# Editing a nanobody against triosephosphate isomerase

The target is triosephosphate isomerase from the Patescibacteria group: MHDGHIIIGNWKMNLDAFASRALADELRKKLAGIRLAPNLEVVVCPSYDALASVGEALSGSALQLGAQDVFWQEKGAYTGEISASMLAALGVRLVIVGHSERRTHLHETDELVNMKVKAALSQGMTPVLCVGETYDERRIGHTELILMRQVVEGLKGITLGPDNKLVIAYEPVWVIGTGQAIDPAQAERAIQVIRQSLIDLYPPATIATQIRVIYGGSVDPGNIANYTTIPGIRGVLVGAASIHAENFIKLLASFT

The starting nanobody, numbered sequentially along its chain: EVQLLESGGGEVQPGGSLRLSCAASGFTISSYWMSWYRQAPGKQREWVSTISKSGFTFYAESVKGRFTISRDNAKNTLYLQMSSLRAEDTAVYYCAKLDSSTSRLSESSFSWGQGTLVTVKP

Backbone model:
């Protein structure tokens, strides 16, 4: 059983390359004097333009480098896209796939998400498959269907080799951007639907040792325990709080 | 033209059983996510059960263990076997085909049947 927690800071489109490097340097310096839980994994995900510089800043530290997206082809006439092997060459070990903002603004389908998950795994990276229902989907009674479809179709045809890892992030999209935290009981119900979908796809041993489900809603040091104590939750995907060094450090310290 | 025709509804005593059928035409049922929904008078339509393209089945907590979704691909027909029926199961039951390959769901993402009434007498 994989019993470690993972904390992922998604910086989104908030920091230019200089600010990103500065945040990485500050985080490394602040963490040098702090003993984190031995099984805690910490990943920061800058935008593409900052990956090389942030990767250099994090070298030799406990912080891992992640990416906010990936393209599914190895190379070719795909202007503007970045392949999994290009990310791997920069030291990227984890990639966010199917984030609600990409599903909403860039119309990423489950089929595209599936191809991106496969591409990440082929390079030994950990994909973070994001799933979650919108306000409209929840209002018209489709919460369970959308969660099931995003998990099942996002993972269609994927077997996990013994060294592969997978993270599923639940994003309560119906409150994203409002600053409000959802009732932990509502998060628990969504997690149960997600876990049931995984049970239908993978053997129990695979789920227990290779797949982590995490909470991707709003968290702060005062409420994070409400979500990380939910059965089956092994971490958080942090947005706004991750771009402020002091706030992010407080979140990490809550696991020590 | 996509059509979904539900049948098998009726009156039943508490603890009884019914089998609902949804005959599909205009598409191959196994190529799509198929669901049962229900709507009691004065209430919102609620999800009951789903079968994925690959045949994985899912159930609302309120019906788990009592209802079974299945399909017969040769007959292009979706089924809902209901057992241990309760008064709260009284509703119009709808067969639904998920039409869309879009990233998000709306009412236009589904094709609906006309519904079949299930009444569980008190």
């Amino acid at each position: 059983m994989h019993d470690g927690h993972i904390i992922i800071g998604n910086w989104k489109m908030n920091l230019d390359a200089f600010a990103s490097r500065a945040l990485a340097d500050e985080l490394r310096k602040k963490l040098a004097g702090i003993r984190l839980a031995p099984n805690l994994e910490v990943v920061v995900c800058p935008s593409y333009d900052a990956l090389a510089s942030v990767g250099e800043a994090l070298s030799g530290s406990a912080l891992q480098l992640g990416a906010q997206d990936v393209f599914w082809q190895e190379k070719g006439a795909y202007t503007g896209e970045i392949s999994a092997s290009m990310l791997a060459a920069l030291g990227v070990r984890l990639v966010i796939v199917g984030h609600s903002e990409r599903r909403t603004h860039l119309h990423e389908t489950d089929e595209l998400v599936n191809m991106k998950v496969k591409a990440a795994l082929s390079q030994g990276m950990t994909p973070v498959l994001c799933v979650g229902e919108t306000y409209d989907e929840r209002r018209i009674g489709h919460t369970e269907l959308i969660l099931m479809r995003q998990v099942v179709e996002g993972l269609k045809g994927i077997t996990l080799g013994p060294d592969n890892k997978l993270v599923i992030a639940y994003e309560p999209v119906w409150v994203i951007g409002t600053g409000q935290a959802i009732d932990p009981a509502q998060a628990e119900r969504a997690i149960q639907v997600i876990r049931q979908s995984l049970i239908d796809l993978y053997p129990p041993a695979t789920i227990a040792t290779q797949i982590r489900v995490i909470y991707g809603g709003s968290v702060d040091p005062g409420n994070i325990a409400n979500y990380t104590t939910i059965p089956g939750i092994r971490g958080v995907l942090v947005g706004a709080a991750s771009i402020h060094a002091e706030n992010f450090i407080k979140l990490l310290a809550s696991f020590t | 033209e996509v059509q979904l025709l539900e049948s098998g509804g009726g009156e039943v005593q508490p603890g009884g059983s019914l089998r609902l059928s949804c005959a599909a035409s205009g598409f191959t049922i196994s190529s799509y996510w198929m669901s049962w929904y229900r709507q009691a008078p004065g209430k919102q339509r609620e999800w009951v059960s789903t079968i994925s393209k690959s045949g994985f089945t899912f159930y609302a907590e309120s019906v788990k263990g009592r209802f079974t979704i299945s399909r017969d691909n040769a007959k292009n027909t979706l089924y809902l076997q209901m057992s241990s029926l309760r008064a709260e199961d009284t509703a119009v039951y709808y067969c639904a085909k998920l039409d869309s390959s879009t990233s998000r769901l709306s009412e236009s993402s589904f094709s609906w049947g006309q519904g079949t009434l299930v009444t569980v007498k008190p």

All structures and outcomes here are computed predictions, and none has been measured experimentally.

## 1. Positions 53, 98, 104 and 110

The binder edits p.Lys53Arg, p.Leu98Val, p.Arg104Tyr and p.Phe110Leu are together computed to be favorable relative to the start. In the binder's CDR3 loop, Arg104 forms a salt bridge with target Glu137 but sits near the positive target Arg103. Tyrosine gives up that bridge and lies against target Arg103, Thr134 and Glu137, plausibly easing repulsion. In CDR2, Arg53 preserves a salt bridge to target Glu153. This variant becomes the baseline for further edits.

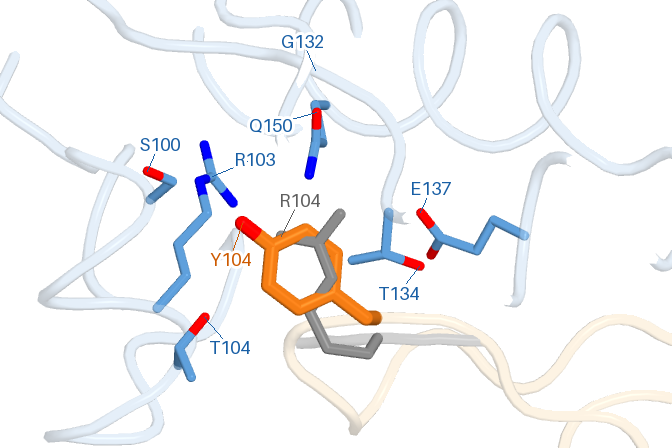
The p.Arg104Tyr edit, with the old side chain gray, the new one orange, and target residues including Arg103, Thr134 and Glu137 blue. Throughout, dashed lines are the polar contacts of just the one model drawn; the text follows the consensus of the predictions, so the two can differ.

## 2. Positions 33, 101, 102 and 105

Combining p.Trp33Leu, p.Ser101Asp, p.Thr102Ile and p.Leu105Phe is computed to be strongly unfavorable, so the baseline stays. The variant cannot be placed reliably, leaving only the old contacts as clues. In CDR1, Trp33 covers target Met148, Arg149 and Val152 and hydrogen-bonds to Glu153. Leucine has neither its broad ring nor its hydrogen-bond donor, which may contribute.

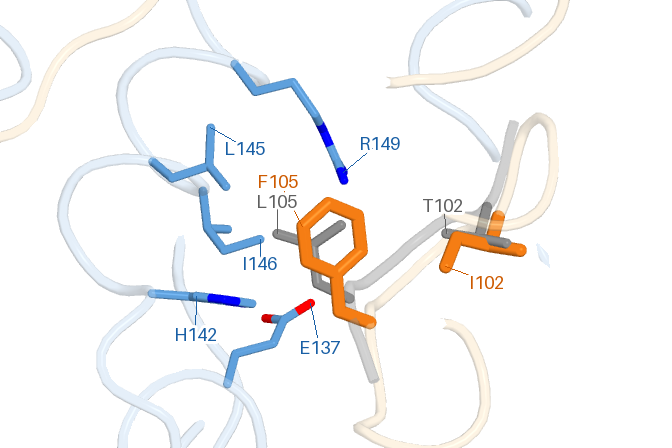
The p.Leu105Phe and p.Thr102Ile edits beside target His142, Leu145 and Arg149.

## 3. Positions 58, 99, 103 and 104

A variant with p.Phe58Leu, p.Asp99His, p.Ser103Thr and p.Tyr104Glu is computed to be unfavorable and is dropped. The binder sits differently, and its residues 99, 103 and 104 lose steady contact, including Ser103's hydrogen bonds to the backbone of target Arg103, His107 and Glu108. In the old orientation, the new glutamate might be repelled by target Glu137.

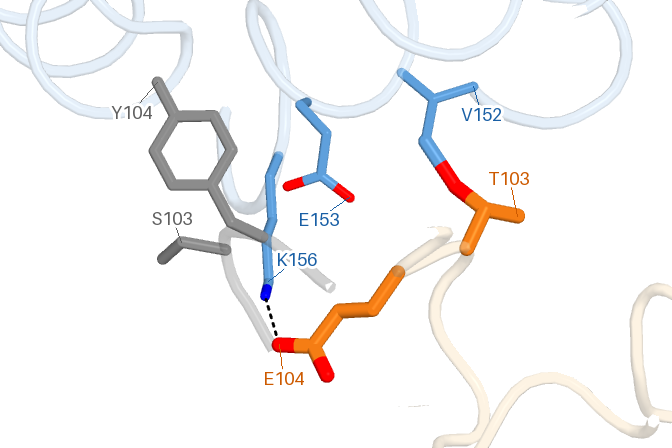
The p.Ser103Thr and p.Tyr104Glu edits with target Val152, Glu153 and Lys156, the old binder overlaid on the new pose.

## 4. Positions 58, 103, 104 and 106

With p.Phe58Leu, p.Ser103Thr, p.Tyr104Ile and p.Ser106Leu, the computed effect is unfavorable. The binder again shifts: its Thr103 now meets target Arg149, and its Ile104 meets target Leu145. CDR3 thus leaves the patch around target Arg103 and Thr134, a loss the new packing apparently cannot repay. The baseline is unchanged.

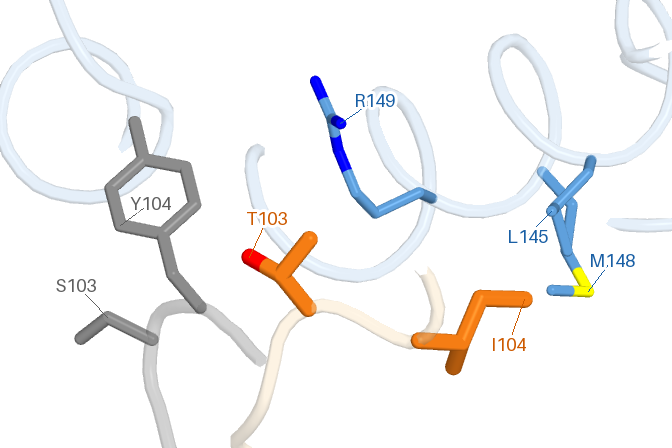
The p.Tyr104Ile and p.Ser103Thr edits with target Leu145, Met148 and Arg149, the old binder overlaid on the new pose.

## 5. Positions 56, 58, 102 and 106

Next come p.Phe56Ser, p.Phe58Leu, p.Thr102Ala and p.Ser106Leu, a set computed to be unfavorable. In CDR2, Phe56 rests against target Asp200 and Leu201, which the small serine only grazes. Framework Tyr37 also loses its hydrogen bond to target His142. These losses seem to outweigh gains such as binder Leu106 reaching target Asp136, and the edits are discarded.

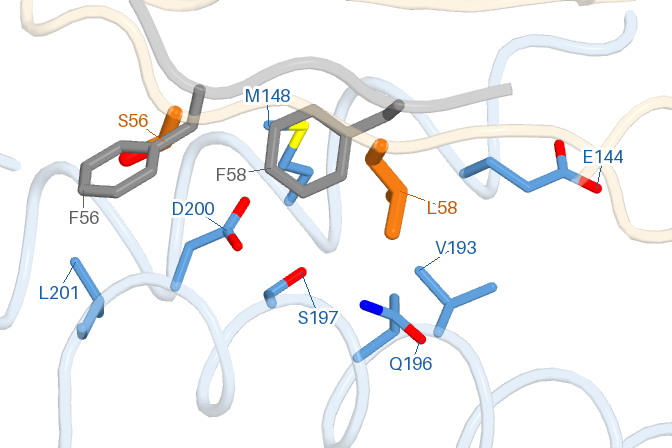
The p.Phe58Leu and p.Phe56Ser edits near target Met148, Asp200 and Leu201.

## 6. Positions 98, 100, 102 and 103

The CDR3 edits p.Val98Leu, p.Ser100Pro, p.Thr102Ala and p.Ser103Thr are computed to be highly unfavorable. No dependable complex emerges, so the cause is uncertain. Threonine's extra methyl group might disturb the hydrogen bonds that binder Ser103 makes to the target backbone, without supplying enough packing in exchange. The baseline holds.

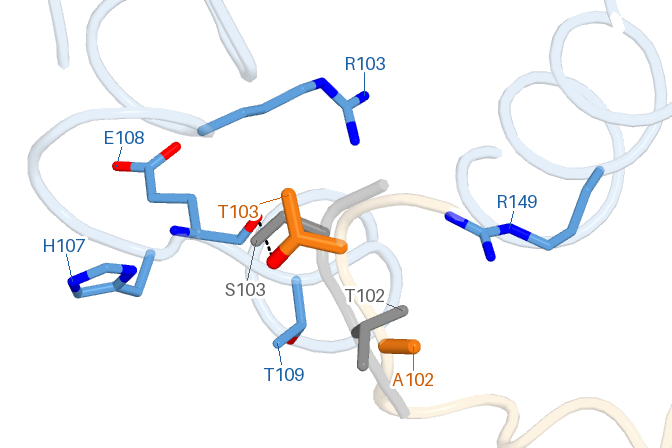
The p.Ser103Thr and p.Thr102Ala edits with target Arg103, His107, Glu108 and Arg149.

## 7. Positions 56, 100, 103 and 104

For p.Phe56Gln, p.Ser100Pro, p.Ser103Pro and p.Tyr104Thr, the computed result is strongly unfavorable, and nothing is kept. The binding geometry is unresolved. Proline at binder position 103 removes the hydroxyl and backbone NH while restricting the loop, and threonine at 104 lacks tyrosine's broad ring. Either could loosen CDR3.

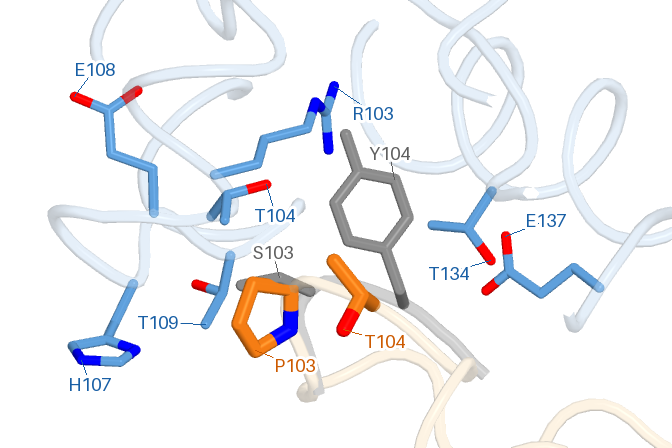
The p.Ser103Pro and p.Tyr104Thr edits with target Arg103, His107, Thr134 and Glu137.

## 8. Positions 29, 98, 104 and 108

Introducing p.Ile29Phe, p.Val98Leu, p.Tyr104Ser and p.Ser108Asp is computed to be very unfavorable, leaving the baseline in place. There is no trustworthy placement, but serine probably cannot replace the binder tyrosine's packing against target Thr134 and Glu137. Binder Ile29 and Ser108 have no consistent target partners, so contacts cannot explain their part.

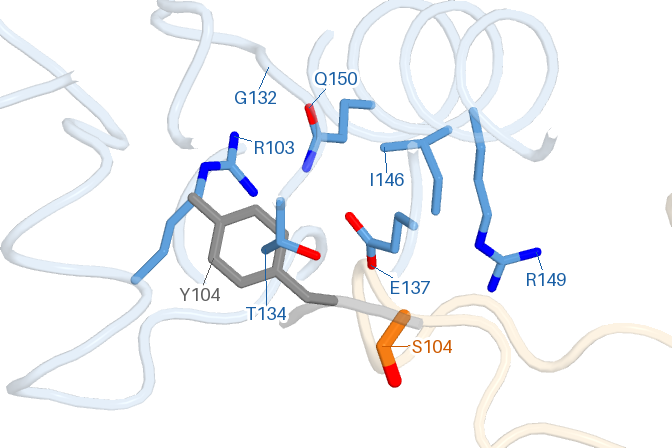
The p.Tyr104Ser edit among target Arg103, Thr134 and Glu137.

## 9. Positions 35, 53, 103 and 105

Together, p.Ser35Arg, p.Arg53Ala, p.Ser103Pro and p.Leu105Asp are computed to be strongly unfavorable and are set aside. Without a reliable structure, the baseline suggests why. Binder Leu105 nestles among target Glu137, His142, Leu145 and Ile146, where aspartate would put a negative charge beside hydrophobic side chains and another acid. Binder Ala53 also cannot form the salt bridge to target Glu153.

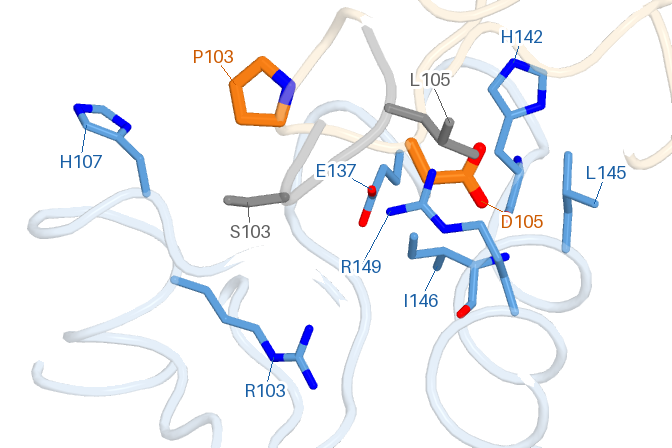
The p.Ser103Pro and p.Leu105Asp edits overlaid on the earlier design's pose, with target His107, Glu137, Leu145 and Ile146.

## 10. Positions 56, 58, 103 and 106

The variant carrying p.Phe56Gln, p.Phe58Leu, p.Ser103Ile and p.Ser106Leu is computed to be favorable and becomes the baseline. Binder Ile103 trades serine's side-chain hydrogen bonds for packing across target Arg103, His107, Glu108 and Thr109, while keeping its backbone bond to target Arg149. Isoleucine may fill this site in a way the smaller threonine cannot.

Binder Leu106 reaches target Asp136 and Glu137, and binder Tyr104 gains a hydrogen bond to target Thr104. In CDR2, Gln56 retains contact with target Asp200, and Leu58 lies against target Glu144 and Met148. Only the isoleucine is absent from the earlier unfavorable variants, which is suggestive but does not isolate its effect.

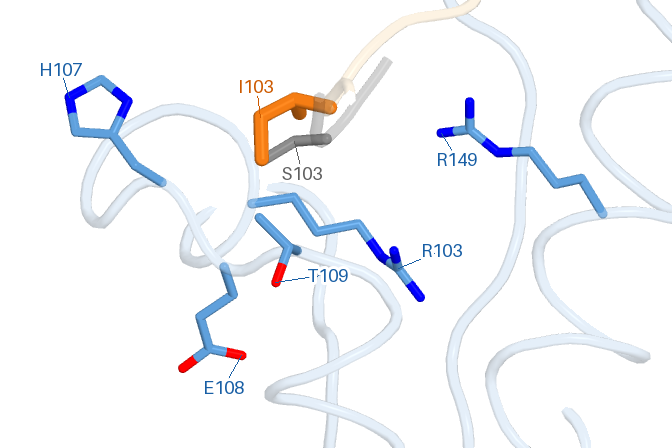
The p.Ser103Ile edit with target Arg103, His107, Glu108, Thr109 and Arg149.

## 11. Positions 35, 52, 99 and 106

Adding p.Ser35Arg, p.Ser52Asp, p.Asp99Gln and p.Leu106Asn is computed to be highly unfavorable, so the baseline stands. No clear binding mode is found. Binder Ser35 and Ser52 sit at the edge of target Leu145 and Met148, respectively, and larger, charged replacements may suit that hydrophobic surface poorly.

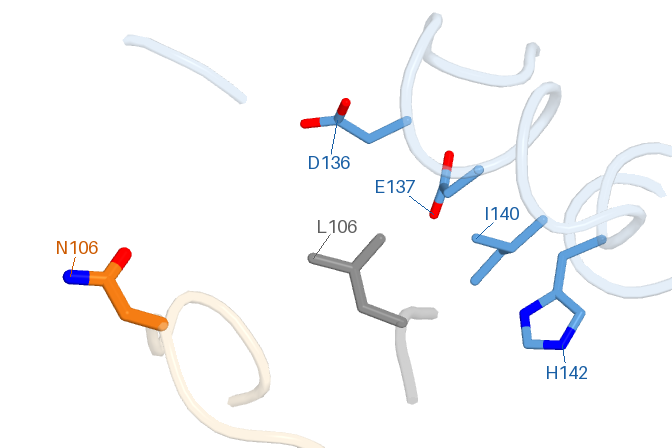
The p.Leu106Asn edit overlaid on the earlier design's pose, near target Asp136, Glu137 and Ile140.

## 12. Positions 33, 52, 54 and 105

The edits p.Trp33Phe, p.Ser52Ile, p.Ser54Thr and p.Leu105Phe give a strongly unfavorable computed outcome and are not retained. The complex is too uncertain to inspect. Phenylalanine keeps binder position 33 aromatic but cannot hydrogen-bond to target Glu153, and at binder position 105 its rigid ring may crowd target Leu145 and Ile146.

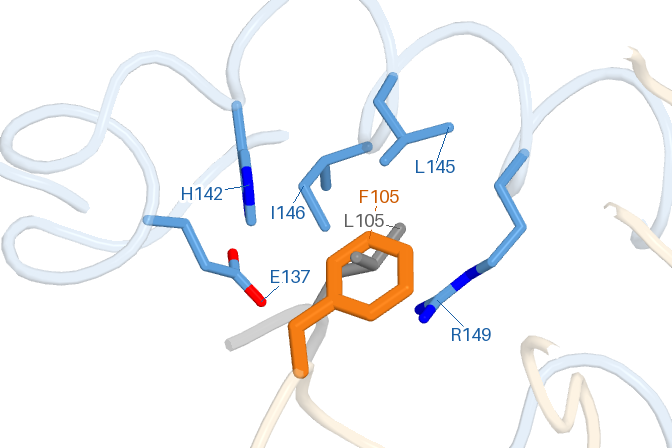
The p.Leu105Phe edit among target His142, Leu145, Ile146 and Arg149.

## 13. Positions 56, 58, 100 and 102

With p.Gln56Asn, p.Leu58Phe, p.Ser100Pro and p.Thr102Gly, the design is computed to be very unfavorable, and the baseline remains. No convincing placement results. The shorter binder Asn56 may miss target Asp200, while glycine could make the backbone that bonds to target Arg149 too flexible. The old contacts do not settle the cause.

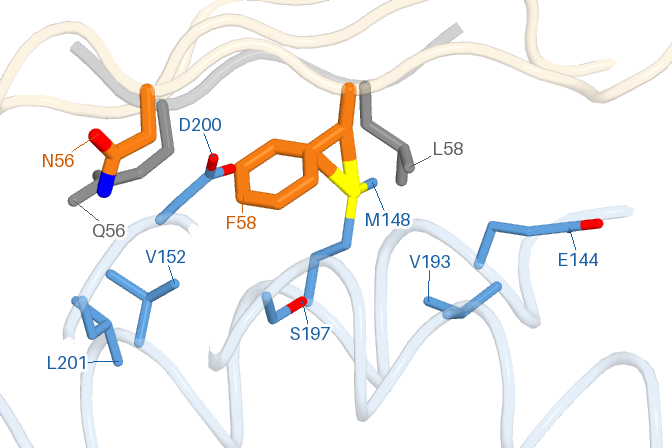
The p.Leu58Phe and p.Gln56Asn edits near target Glu144, Met148 and Asp200.

## 14. Positions 98, 100, 102 and 110

Combining p.Val98Leu, p.Ser100Pro, p.Thr102Ala and p.Leu110Phe is computed to be favorable, and all are carried forward. Binder Leu98 reaches target Arg149, whereas valine has no steady partner in the preceding baseline. Binder Ala102 loses threonine's side-chain hydrogen bond to that arginine but keeps the backbone one. Binder Pro100 and Phe110 make little or no contact, so their roles are unclear.

The edits at 98, 100 and 102 also occur in variant 6, there alongside binder Thr103. Their effect appears to depend on the surrounding sequence.

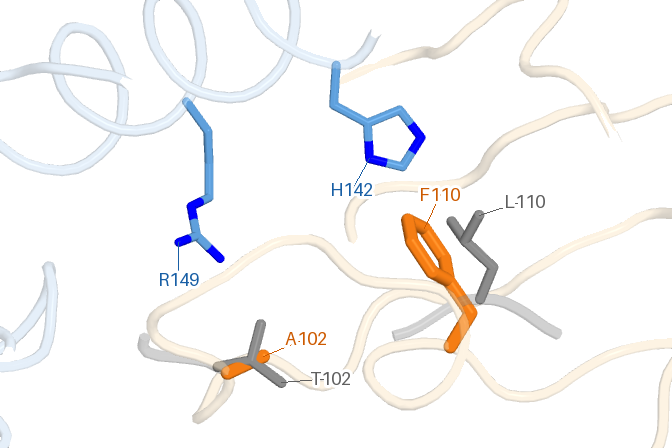
The p.Thr102Ala and p.Leu110Phe edits with target His142 and Arg149.

## 15. Positions 33, 53, 104 and 105

The set p.Trp33Phe, p.Arg53Tyr, p.Tyr104Asn and p.Leu105Tyr is computed to be strongly unfavorable and is dropped. It yields no reliable complex. The edits remove both the hydrogen-bond donor and the positive charge facing target Glu153, while shrinking binder residue 104 and enlarging 105. Any of these could contribute.

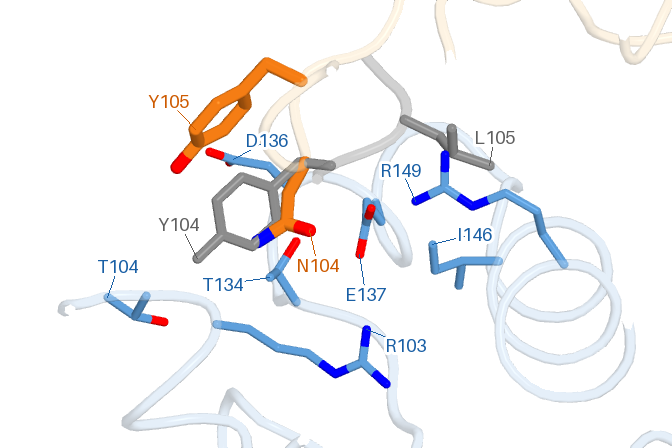
The p.Leu105Tyr and p.Tyr104Asn edits overlaid on the earlier design's pose, with target Thr104, Glu137, Ile146 and Arg149.

## The resulting design

Variant 14 is the best overall, computed to be far more favorable than the start, with a confidently predicted interface. It carries p.Lys53Arg, p.Phe56Gln, p.Phe58Leu, p.Ser100Pro, p.Thr102Ala, p.Ser103Ile, p.Arg104Tyr and p.Ser106Leu, while positions 98 and 110 are back to their starting residues.

Its sequence is: EVQLLESGGGEVQPGGSLRLSCAASGFTISSYWMSWYRQAPGKQREWVSTISRSGQTLYAESVKGRFTISRDNAKNTLYLQMSSLRAEDTAVYYCAKLDPSAIYLLESSFSWGQGTLVTVKP

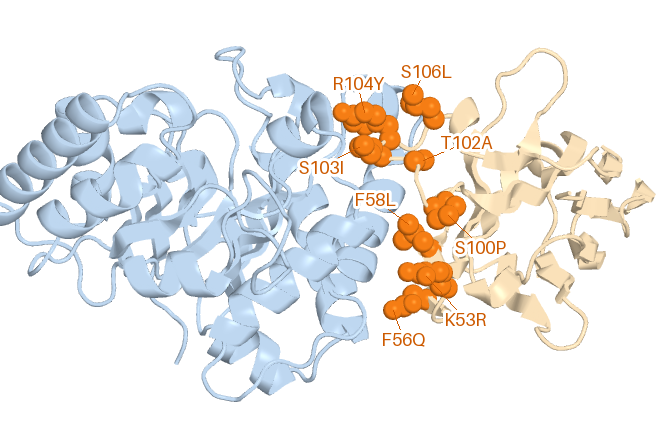
The whole final complex, with the target pale blue, the binder pale orange and side chains that differ from the start as orange spheres.

## What this target wants

Because edits always come in groups, preferences at single positions are inferences. Along the target helix from Glu144 to Glu153, the predictions favor hydrophobic cover from binder Trp33 and Leu58, with Trp33 and a positive residue at 53 also engaging target Glu153. Framework Tyr37 and Trp47 bring aromatic rings against target His142.

In CDR3, they favor isoleucine at 103 against the target loop around His107, tyrosine at 104 for packing and a hydrogen bond, and leucine at 105 against target Leu145 and Ile146. Binder Leu106 extends the contact to target Asp136. Target Arg149 is held by binder Leu98 and by backbone bonds from 102 and 103, so loop shape probably matters too.

The predictions argue against replacing binder Trp33, shrinking Tyr104, or placing threonine or proline at 103, an aromatic or acidic residue at 105, or charges at 35 and 52 beside the helix's hydrophobic face.